User: How does this minibinder sit on its target, methylmalonyl-CoA epimerase from Actinomycetes?

Target: MTFGFQFDHVGITTTTAHLDQTIAWYRDHLDFLVIQQFEVGESVFTFIGTDNITIEIISAGAAKNPAPAAESLPASHDVERLHHVCLRVPDLDAAITELDRRGVALFAGPMTVEKSGQRFAFIRDNIGTIIEITEAVPVAG

Starting design: MIDAGLSLEERREALRELIEEILALRAIRARNGGRLTPEQQARFRELFREAREYQRYLVENER

A model of the two together, with the target as the first chain:
Amino acid sequence: MTFGFQFDHVGITTTTAHLDQTIAWYRDHLDFLVIQQFEVGESVFTFIGTDNITIEIISAGAAKNPAPAAESLPASHDVERLHHVCLRVPDLDAAITELDRRGVALFAGPMTVEKSGQRFAFIRDNIGTIIEITEAVPVAG
Amino acid sequence: MIDAGLSLEERREALRELIEEILALRAIRARNGGRLTPEQQARFRELFREAREYQRYLVENER
Repeated sequence: MTFGFQFDHVGITTTTAHLDQTIAWYRDHLDFLVIQQFEVGESVFTFIGTDNITIEIISAGAAKNPAPAAESLPASHDVERLHHVCLRVPDLDAAITELDRRGVALFAGPMTVEKSGQRFAFIRDNIGTIIEITEAVPVAG
Repeated sequence: MIDAGLSLEERREALRELIEEILALRAIRARNGGRLTPEQQARFRELFREAREYQRYLVENER
């Protein structure tokens, strides 16, 4: 037997005070659609994304103190658990240019993996979530 | 493009309808082993494109 896993979504958390600005950040900077929102007790669950990317934003009523964002990519490696999500684009340079026009500075990169030639860069969302933007390889005809 | 003949309320309703169709296709995909037909996948992508355009308009024009 295999599990048959398929990727479904990534969850991130916000304080209640940061919920609306986090939704707006993804909507305005990455063109994510706000798909659904509902409450369970004091918690608010918001699903955002595209046709093939889903992020669940969880605002837990008890969470009052945001963790500090890492100041640099090397410093970000000091914290255990999930480090980043990775989004793939067809043209990294075009994506970086467009992100810059929208006011989203690179957190790190662009960089190239010497062995594979894979190109990538990092940005952060408004609360410090690290996002890798990597370049897709064109499909050979 | 945004239809200049629609009120903000009509645009909100249009967005709501697009999201309902998005959610219906997500449910179909979930019941079908994570798959949509090529036609359904094309509609799904277009629904997101249209919905995002309505969403952007409403954010820019609501106070």

Model: Two binder helices lie against a patch of strands and loops. On the first, Arg26 and Arg29 hydrogen-bond to the target's Thr54 and Asp51 backbone, respectively. On the second, Phe48 covers the target's Leu33 and Ile35, Gln55 hydrogen-bonds to a strand edge, and Arg56 pairs with the target's Asp31. All structures here are predicted, and the binding outcomes are computed from them, not measured.

User: The first mutant has Ile19 to Phe and Gln55 to Met. Ile19 grazes the target's Val34 and Ile35, while Gln55 bonds to its Phe32 and Val34 backbone. Is this likely to be stickier?

Model: No, likely far less sticky. Phe19 reaches the target's Leu33 and Val34, but Met55 makes neither backbone bond. Losing that polar anchor may be the cost, though both residues change.

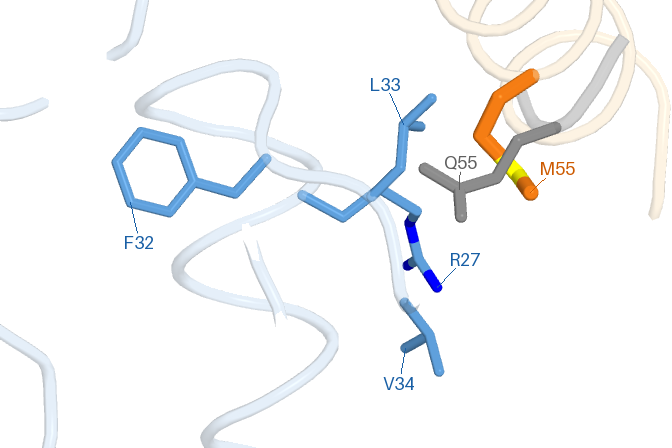
Gln55 to Met near the target's Phe32 and Val34, with the old side chain gray, the new one orange and target residues blue. Each close-up shows one of several predicted models, with close polar atoms joined by dashes; only those that persist from model to model count as bonds in the text.

User: Leu15 skims the target's Leu33, and Phe48 covers its Leu33, Ile35, Thr50 and Asp51. Are Leu15 to Phe and Phe48 to Leu deleterious?

Model: Yes, they are predicted to be. Phe15 settles against Leu33, but Leu48 keeps only Asp51, probably being too small to span the hydrophobic patch.

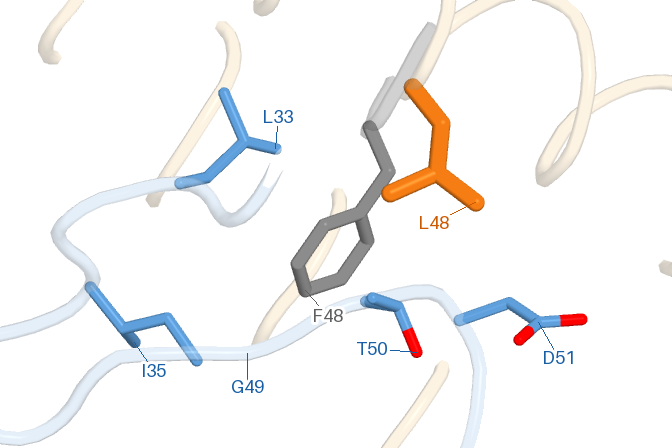
Phe48 to Leu beside the target's Leu33, Ile35 and Asp51.

User: Ile22 brushes the target's Leu33, and Arg26 bonds to its Thr54. Is binding lower or higher after Ile22 to Met and Arg26 to His?

Model: Much lower, by prediction. Met22 meets Leu33, but the shorter His26 makes no bond to Thr54, and the binder's Phe48 loses the target's Ile35. Either substitution could be responsible.

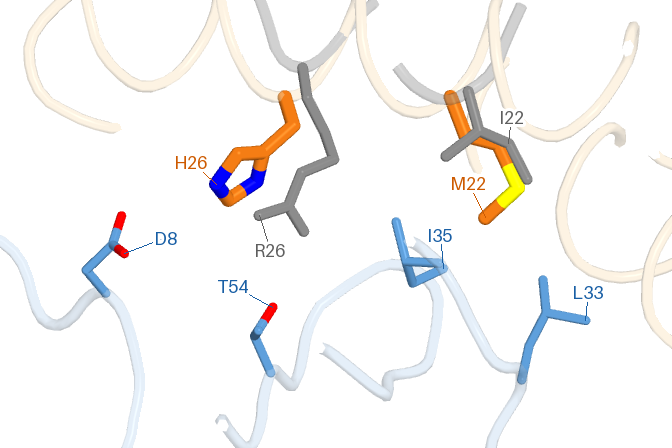
Arg26 to His and Ile22 to Met near the target's Thr54 and Leu33.

User: Arg26 has that Thr54 bond, and Arg52 rests on the target's Asp31. Would Arg26 to Lys with Arg52 to Leu disrupt binding?

Model: No, the pair enhances predicted binding, and this becomes the best design so far. Lys26 keeps the bond, while Leu52 touches both Asp31 and the target's Leu33. Extra hydrophobic contact may help, though neither substitution is tested alone.

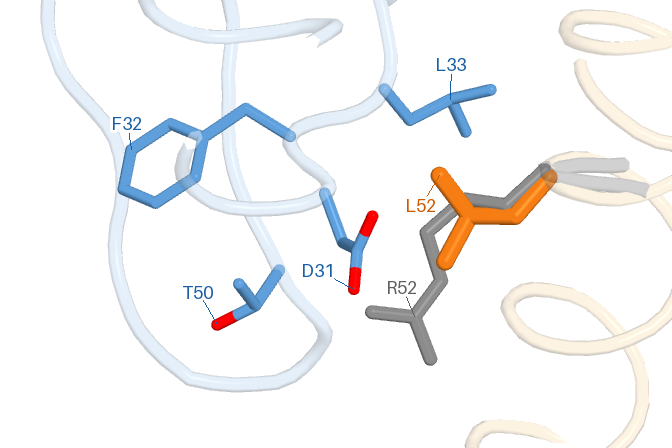
Arg52 to Leu beside the target's Asp31 and Leu33.

User: Leu15 is marginal at the target's Leu33, and Phe44 lies against its Asp51. True or false: with Leu15 to Ala and Phe44 to Thr, binding falls below the best design so far.

Model: True, it is expected to bind less well. Ala15 has no lasting contact, and Thr44 still meets Asp51. The binder's Gln55 loses its bond to the target's Phe32, so the smaller side chains may let the helices shift.

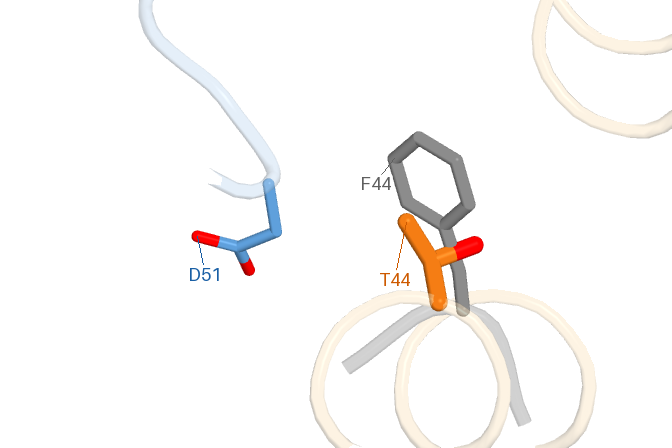
Phe44 to Thr beside the target's Asp51.

User: Phe44 touches the target's Asp51, and Gln55 bonds to its strand edge. Verdict on Phe44 to Tyr with Gln55 to Asp?

Model: Detrimental in the model. Tyr44 keeps its contact, but Asp55, perhaps too short, makes neither backbone bond. The binder's Lys26 also loses its bond to the target's Thr54.

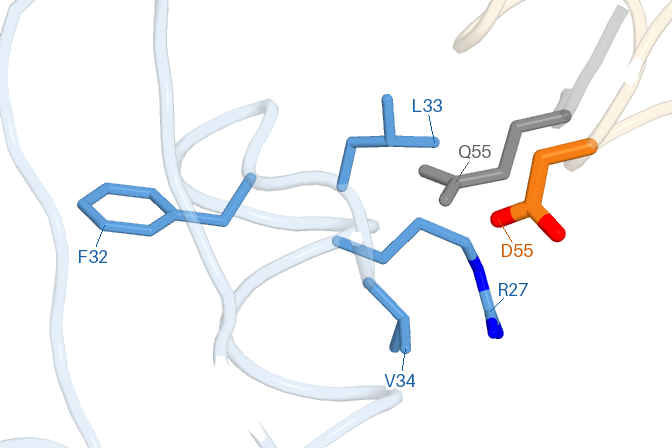
Gln55 to Asp near the target's Phe32, Leu33 and Val34.

User: Phe48 covers the hydrophobic patch, and Arg56 now forms salt bridges with the target's Asp28 and Asp31. Are Phe48 to His and Arg56 to Asn likely to make it stickier?

Model: No, likely less sticky. His48 bonds to the Asp31 backbone but loses the target's Ile35 and Asp51, and uncharged Asn56 forms no salt bridges. Both losses could contribute.

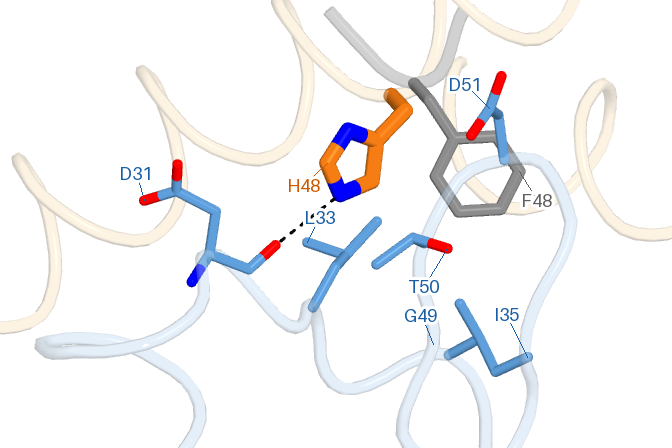
Phe48 to His near the target's Asp31, Leu33 and Ile35.

User: Lys26 bonds to the target's Thr54, and Gln55 to its strand edge. Are Lys26 to Glu and Gln55 to Ile deleterious?

Model: Yes, severely so in the prediction. The mutant finds no reliable placement, so its contacts are unknown. Plausibly, a negative charge near the target's Asp51 and a nonpolar residue at the strand edge both fit poorly.

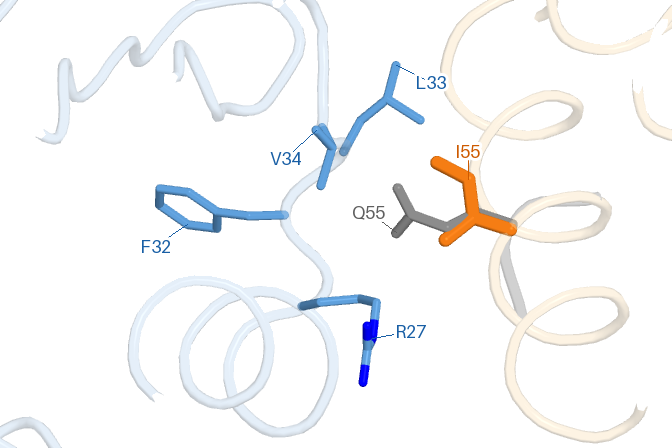
Gln55 to Ile, overlaid on the earlier design's pose, near the target's Phe32 and Val34.

User: Gln55 and Val59 both touch the target's Arg27. Is binding lower or higher after Gln55 to Arg and Val59 to Leu?

Model: Predicted binding is far lower. Leu59 keeps Arg27, but Arg55 only grazes the target, without backbone bonds, and Lys26 loses its bond to the target's Thr54. The blame cannot be divided.

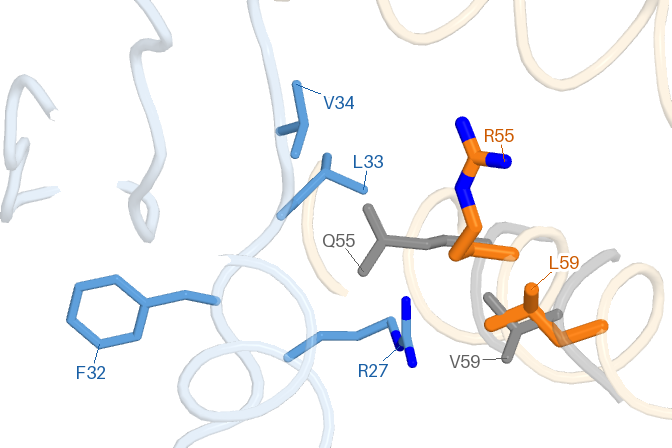
Gln55 to Arg and Val59 to Leu near the target's Arg27 and Leu33.

User: Ala14 has no regular target contact, while Gln55 holds the strand edge. Would Ala14 to Ile with Gln55 to Glu disrupt binding?

Model: No, modelled binding looks undisturbed. Ile14 stays out of contact. Glu55 retains the bond to the target's Val34 backbone, probably because it shares glutamine's reach and can accept a hydrogen bond.

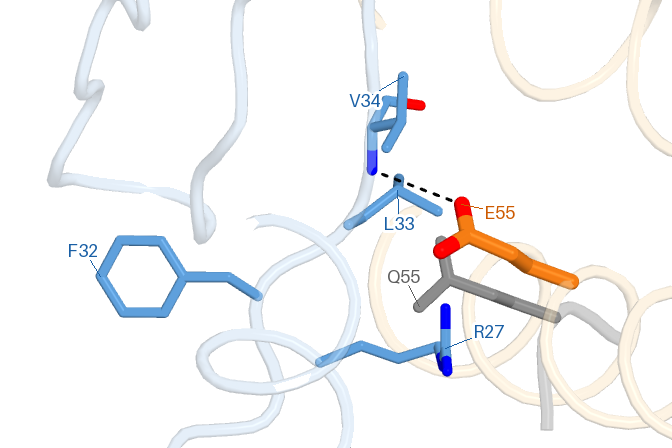
Gln55 to Glu beside the target's Arg27, Leu33 and Val34.

User: Leu52 touches the target's Asp31 and Leu33, and Gln55 bonds nearby. True or false: Leu52 to Ile with Gln55 to Leu weakens binding.

Model: True, and the predicted drop is large. Ile52 keeps both contacts, but Leu55 cannot hydrogen-bond through its side chain. The binder's bonds to the target's Thr54, Gln6 and Asp51 backbone also vanish, and added nonpolar contact apparently fails to compensate.

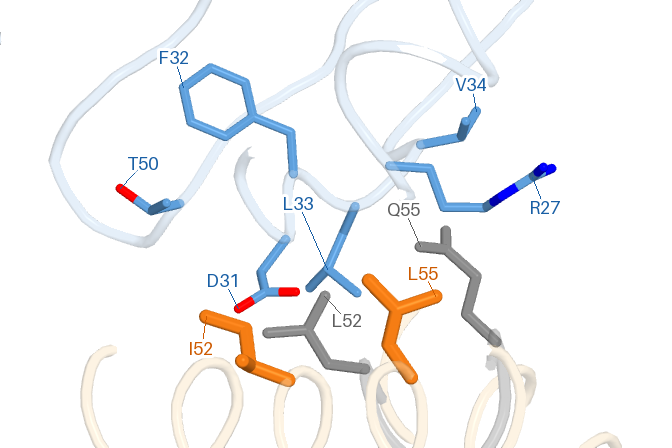
Gln55 to Leu and Leu52 to Ile near the target's Asp31, Leu33 and Val34.

User: Phe44 rests on the target's Asp51, and the binder's Ala51 on the target's Leu33. Verdict on Phe44 to Leu with Ala51 to Gly?

Model: Predicted to be beneficial, making this the best design so far. Leu44 keeps Asp51, and Gly51 hardly meets Leu33. The binder's Lys26, Phe48 and Gln55 gain contact with the target's Ile35, Gly49 and Val34, respectively, while a few other contacts fade. Less bulk may let the helix settle differently.

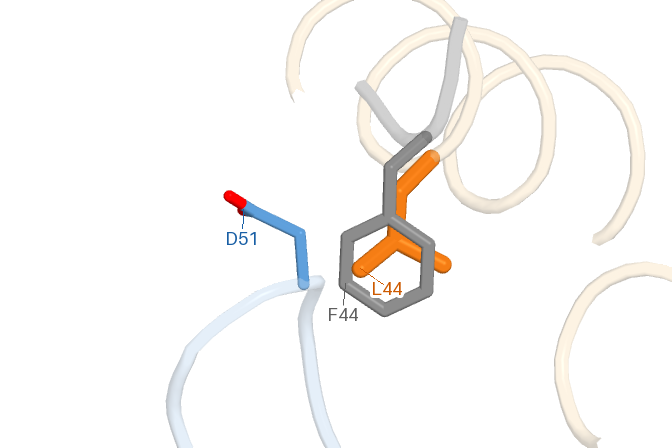
Phe44 to Leu beside the target's Asp51.

User: Arg29 bonds to the target's Asp51 backbone, and Leu44 touches that same residue. Are Arg29 to Lys and Leu44 to Phe likely to make it stickier?

Model: No, likely unchanged. Both interactions survive. Since restoring Phe44 carries no apparent cost here, Gly51 may explain the previous gain, although Lys29 clouds the comparison.

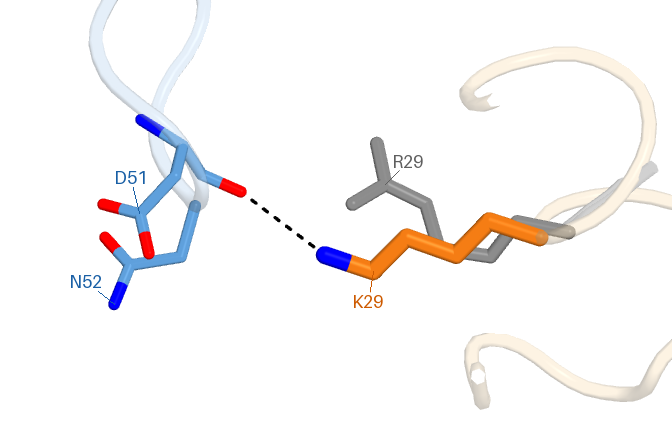
Arg29 to Lys near the target's Asp51 and Asn52.

User: Phe48 spans the patch, and Gln55 bonds to the target's Val34 backbone. Are Phe48 to Trp and Gln55 to Met deleterious?

Model: Yes, strongly, according to the model. Trp48 bonds to the target's Asp31 backbone but loses its Ile35 and Gly49, and Met55 drops the Val34 bond. A larger ring may not fit the same way, though Met55 could account for the loss.

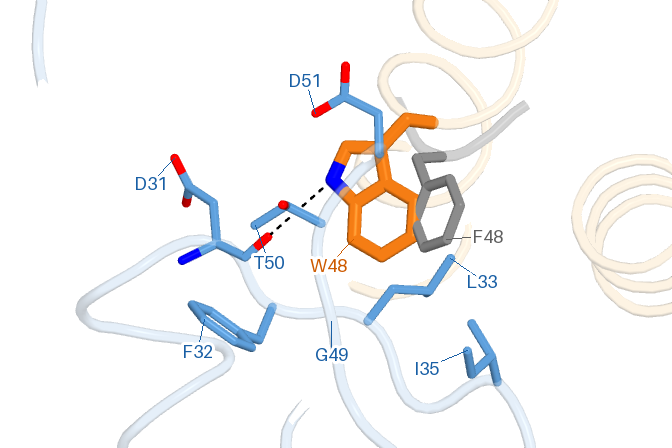
Phe48 to Trp near the target's Asp31, Leu33 and Ile35.

User: Gln55 has its Val34 bond, and Arg56 pairs with the target's Asp31 and bonds to its Arg27 backbone. Is binding lower or higher after Gln55 to Arg and Arg56 to Lys?

Model: Neither; the prediction is essentially the same. Lys56 keeps the salt bridge, but both backbone bonds go, and Arg55 touches only the target's Leu33. The contacts don't explain this tolerance, and the earlier drop with Arg55 may depend on context.

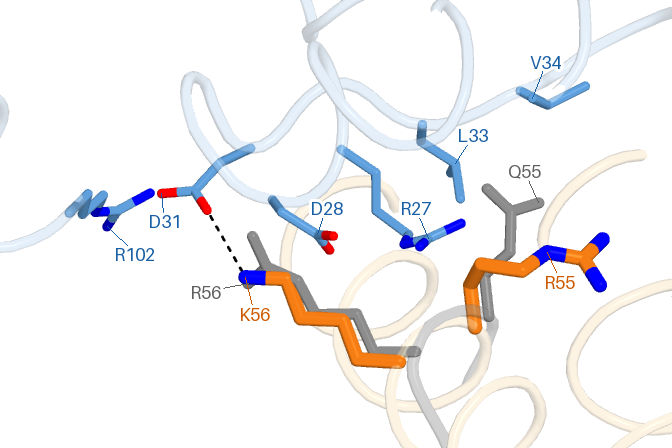
Gln55 to Arg and Arg56 to Lys near the target's Arg27, Asp31 and Leu33.

User: Arg45 forms a salt bridge with the target's Asp51, and Phe48 covers its Leu33 and Ile35. Would Arg45 to Tyr with Phe48 to Leu disrupt binding?

Model: Yes, predicted binding is badly disrupted. Tyr45 offers a hydrogen bond in place of the salt bridge, and Leu48 again misses Leu33 and Ile35. Lost charge pairing may compound the poor coverage.

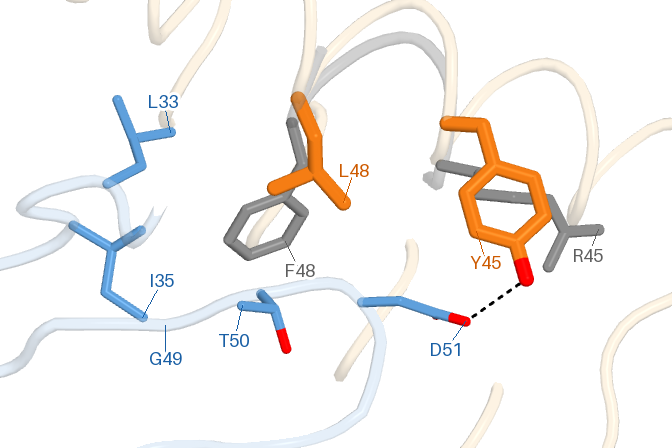
Phe48 to Leu and Arg45 to Tyr near the target's Leu33, Ile35 and Asp51.

User: Glu9 makes no lasting target contact, and Arg56 pairs with the target's Asp31. True or false: Glu9 to Pro with Arg56 to Lys weakens binding.

Model: False; it is expected to bind just as well. Pro9 stays clear of the interface and Lys56 preserves the salt bridge, suggesting that either positive side chain serves.

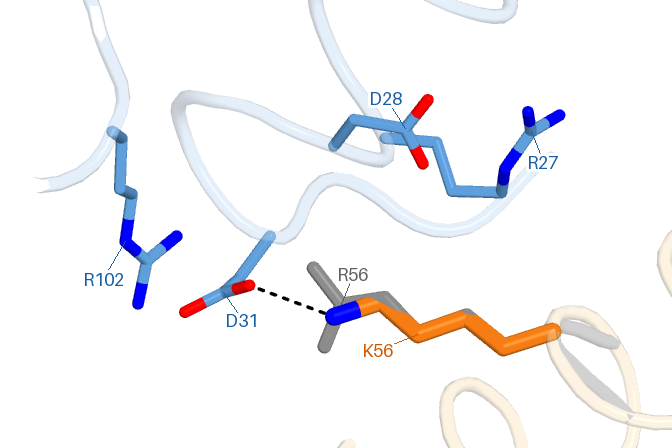
Arg56 to Lys near the target's Arg27 and Asp31.

User: Arg29 bonds to the target's Asp51 backbone, and Phe48 spans the patch. Verdict on Arg29 to Leu with Phe48 to Met?

Model: Detrimental, as computed. Leu29 loses the bond, and Met48 loses the target's Ile35 and Gly49. A flexible chain probably covers this surface less well than a flat ring, though Leu29 may contribute.

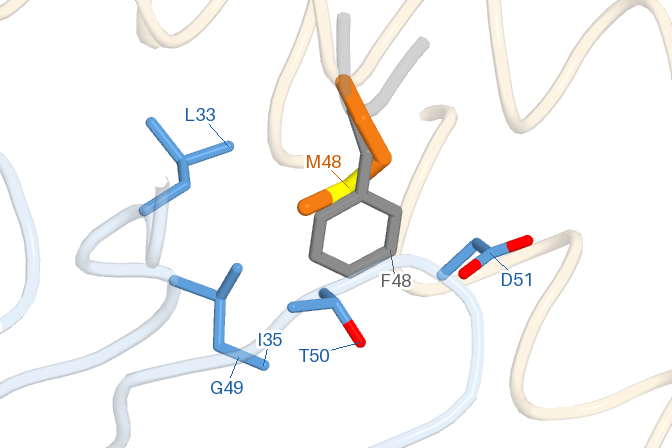
Phe48 to Met near the target's Leu33, Ile35 and Gly49.

User: Leu23 skims the target's Ile35 and Gln36, and Arg29 has its Asp51 bond. Are Leu23 to Phe and Arg29 to Gln likely to make it stickier?

Model: No, likely unchanged. Phe23 lies against Ile35 and Gln36, while Gln29 loses the Asp51 bond and Lys26 its bond to the target's Thr54. The new packing may offset those losses.

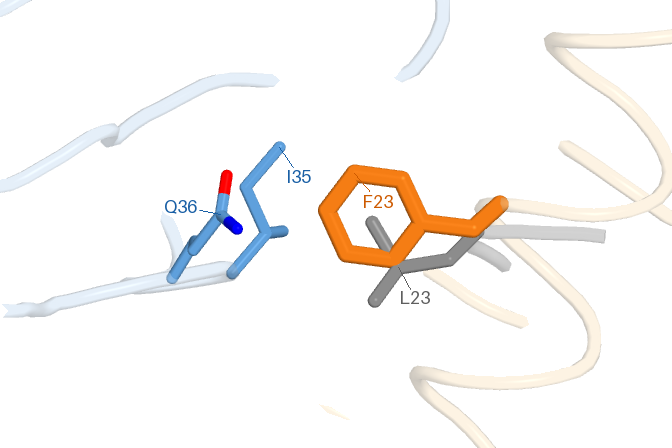
Leu23 to Phe beside the target's Ile35 and Gln36.

User: Which design is best overall?

Model: The one carrying Arg26 to Lys, Arg52 to Leu, Phe44 to Leu and Ala51 to Gly. It is predicted to bind far better than the start, with a confidently modelled interface.

Final design: MIDAGLSLEERREALRELIEEILALKAIRARNGGRLTPEQQARLRELFREGLEYQRYLVENER

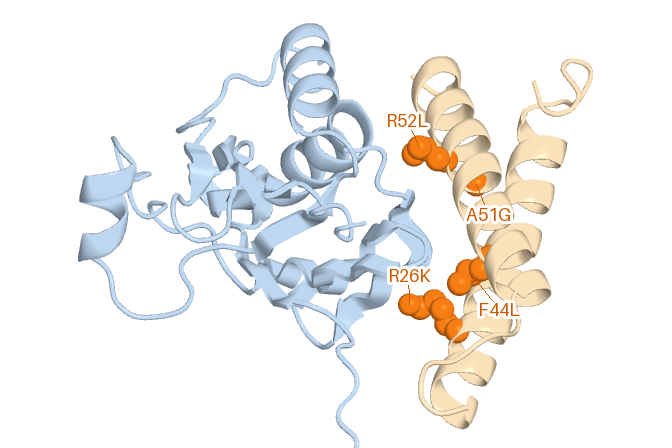
The final complex, with the target pale blue, the binder pale orange and side chains that differ from the start as orange spheres.

User: What does this target want from a binder?

Model: With substitutions always paired, individual preferences remain inferences. The predictions favor Phe at binder position 48, covering the target's Leu33 and Ile35, and Gln or Glu at 55, reaching its Val34 backbone. They favor positive side chains around its acidic loops: Arg45 for Asp51, and Arg or Lys at 56 for Asp31. Lys26 bonding to the target's Thr54 and Arg or Lys at 29 fit well, though their bonds can be lost without a net cost. The best design also has Gly51 and Leu52, with Leu or Phe serving at 44.

The predictions argue against Leu, Met, His or Trp at 48, nonpolar residues or Asp at 55, and His or Glu at 26. Added hydrophobic contact generally does not rescue designs that give up the ring at 48 or a long polar side chain at 55.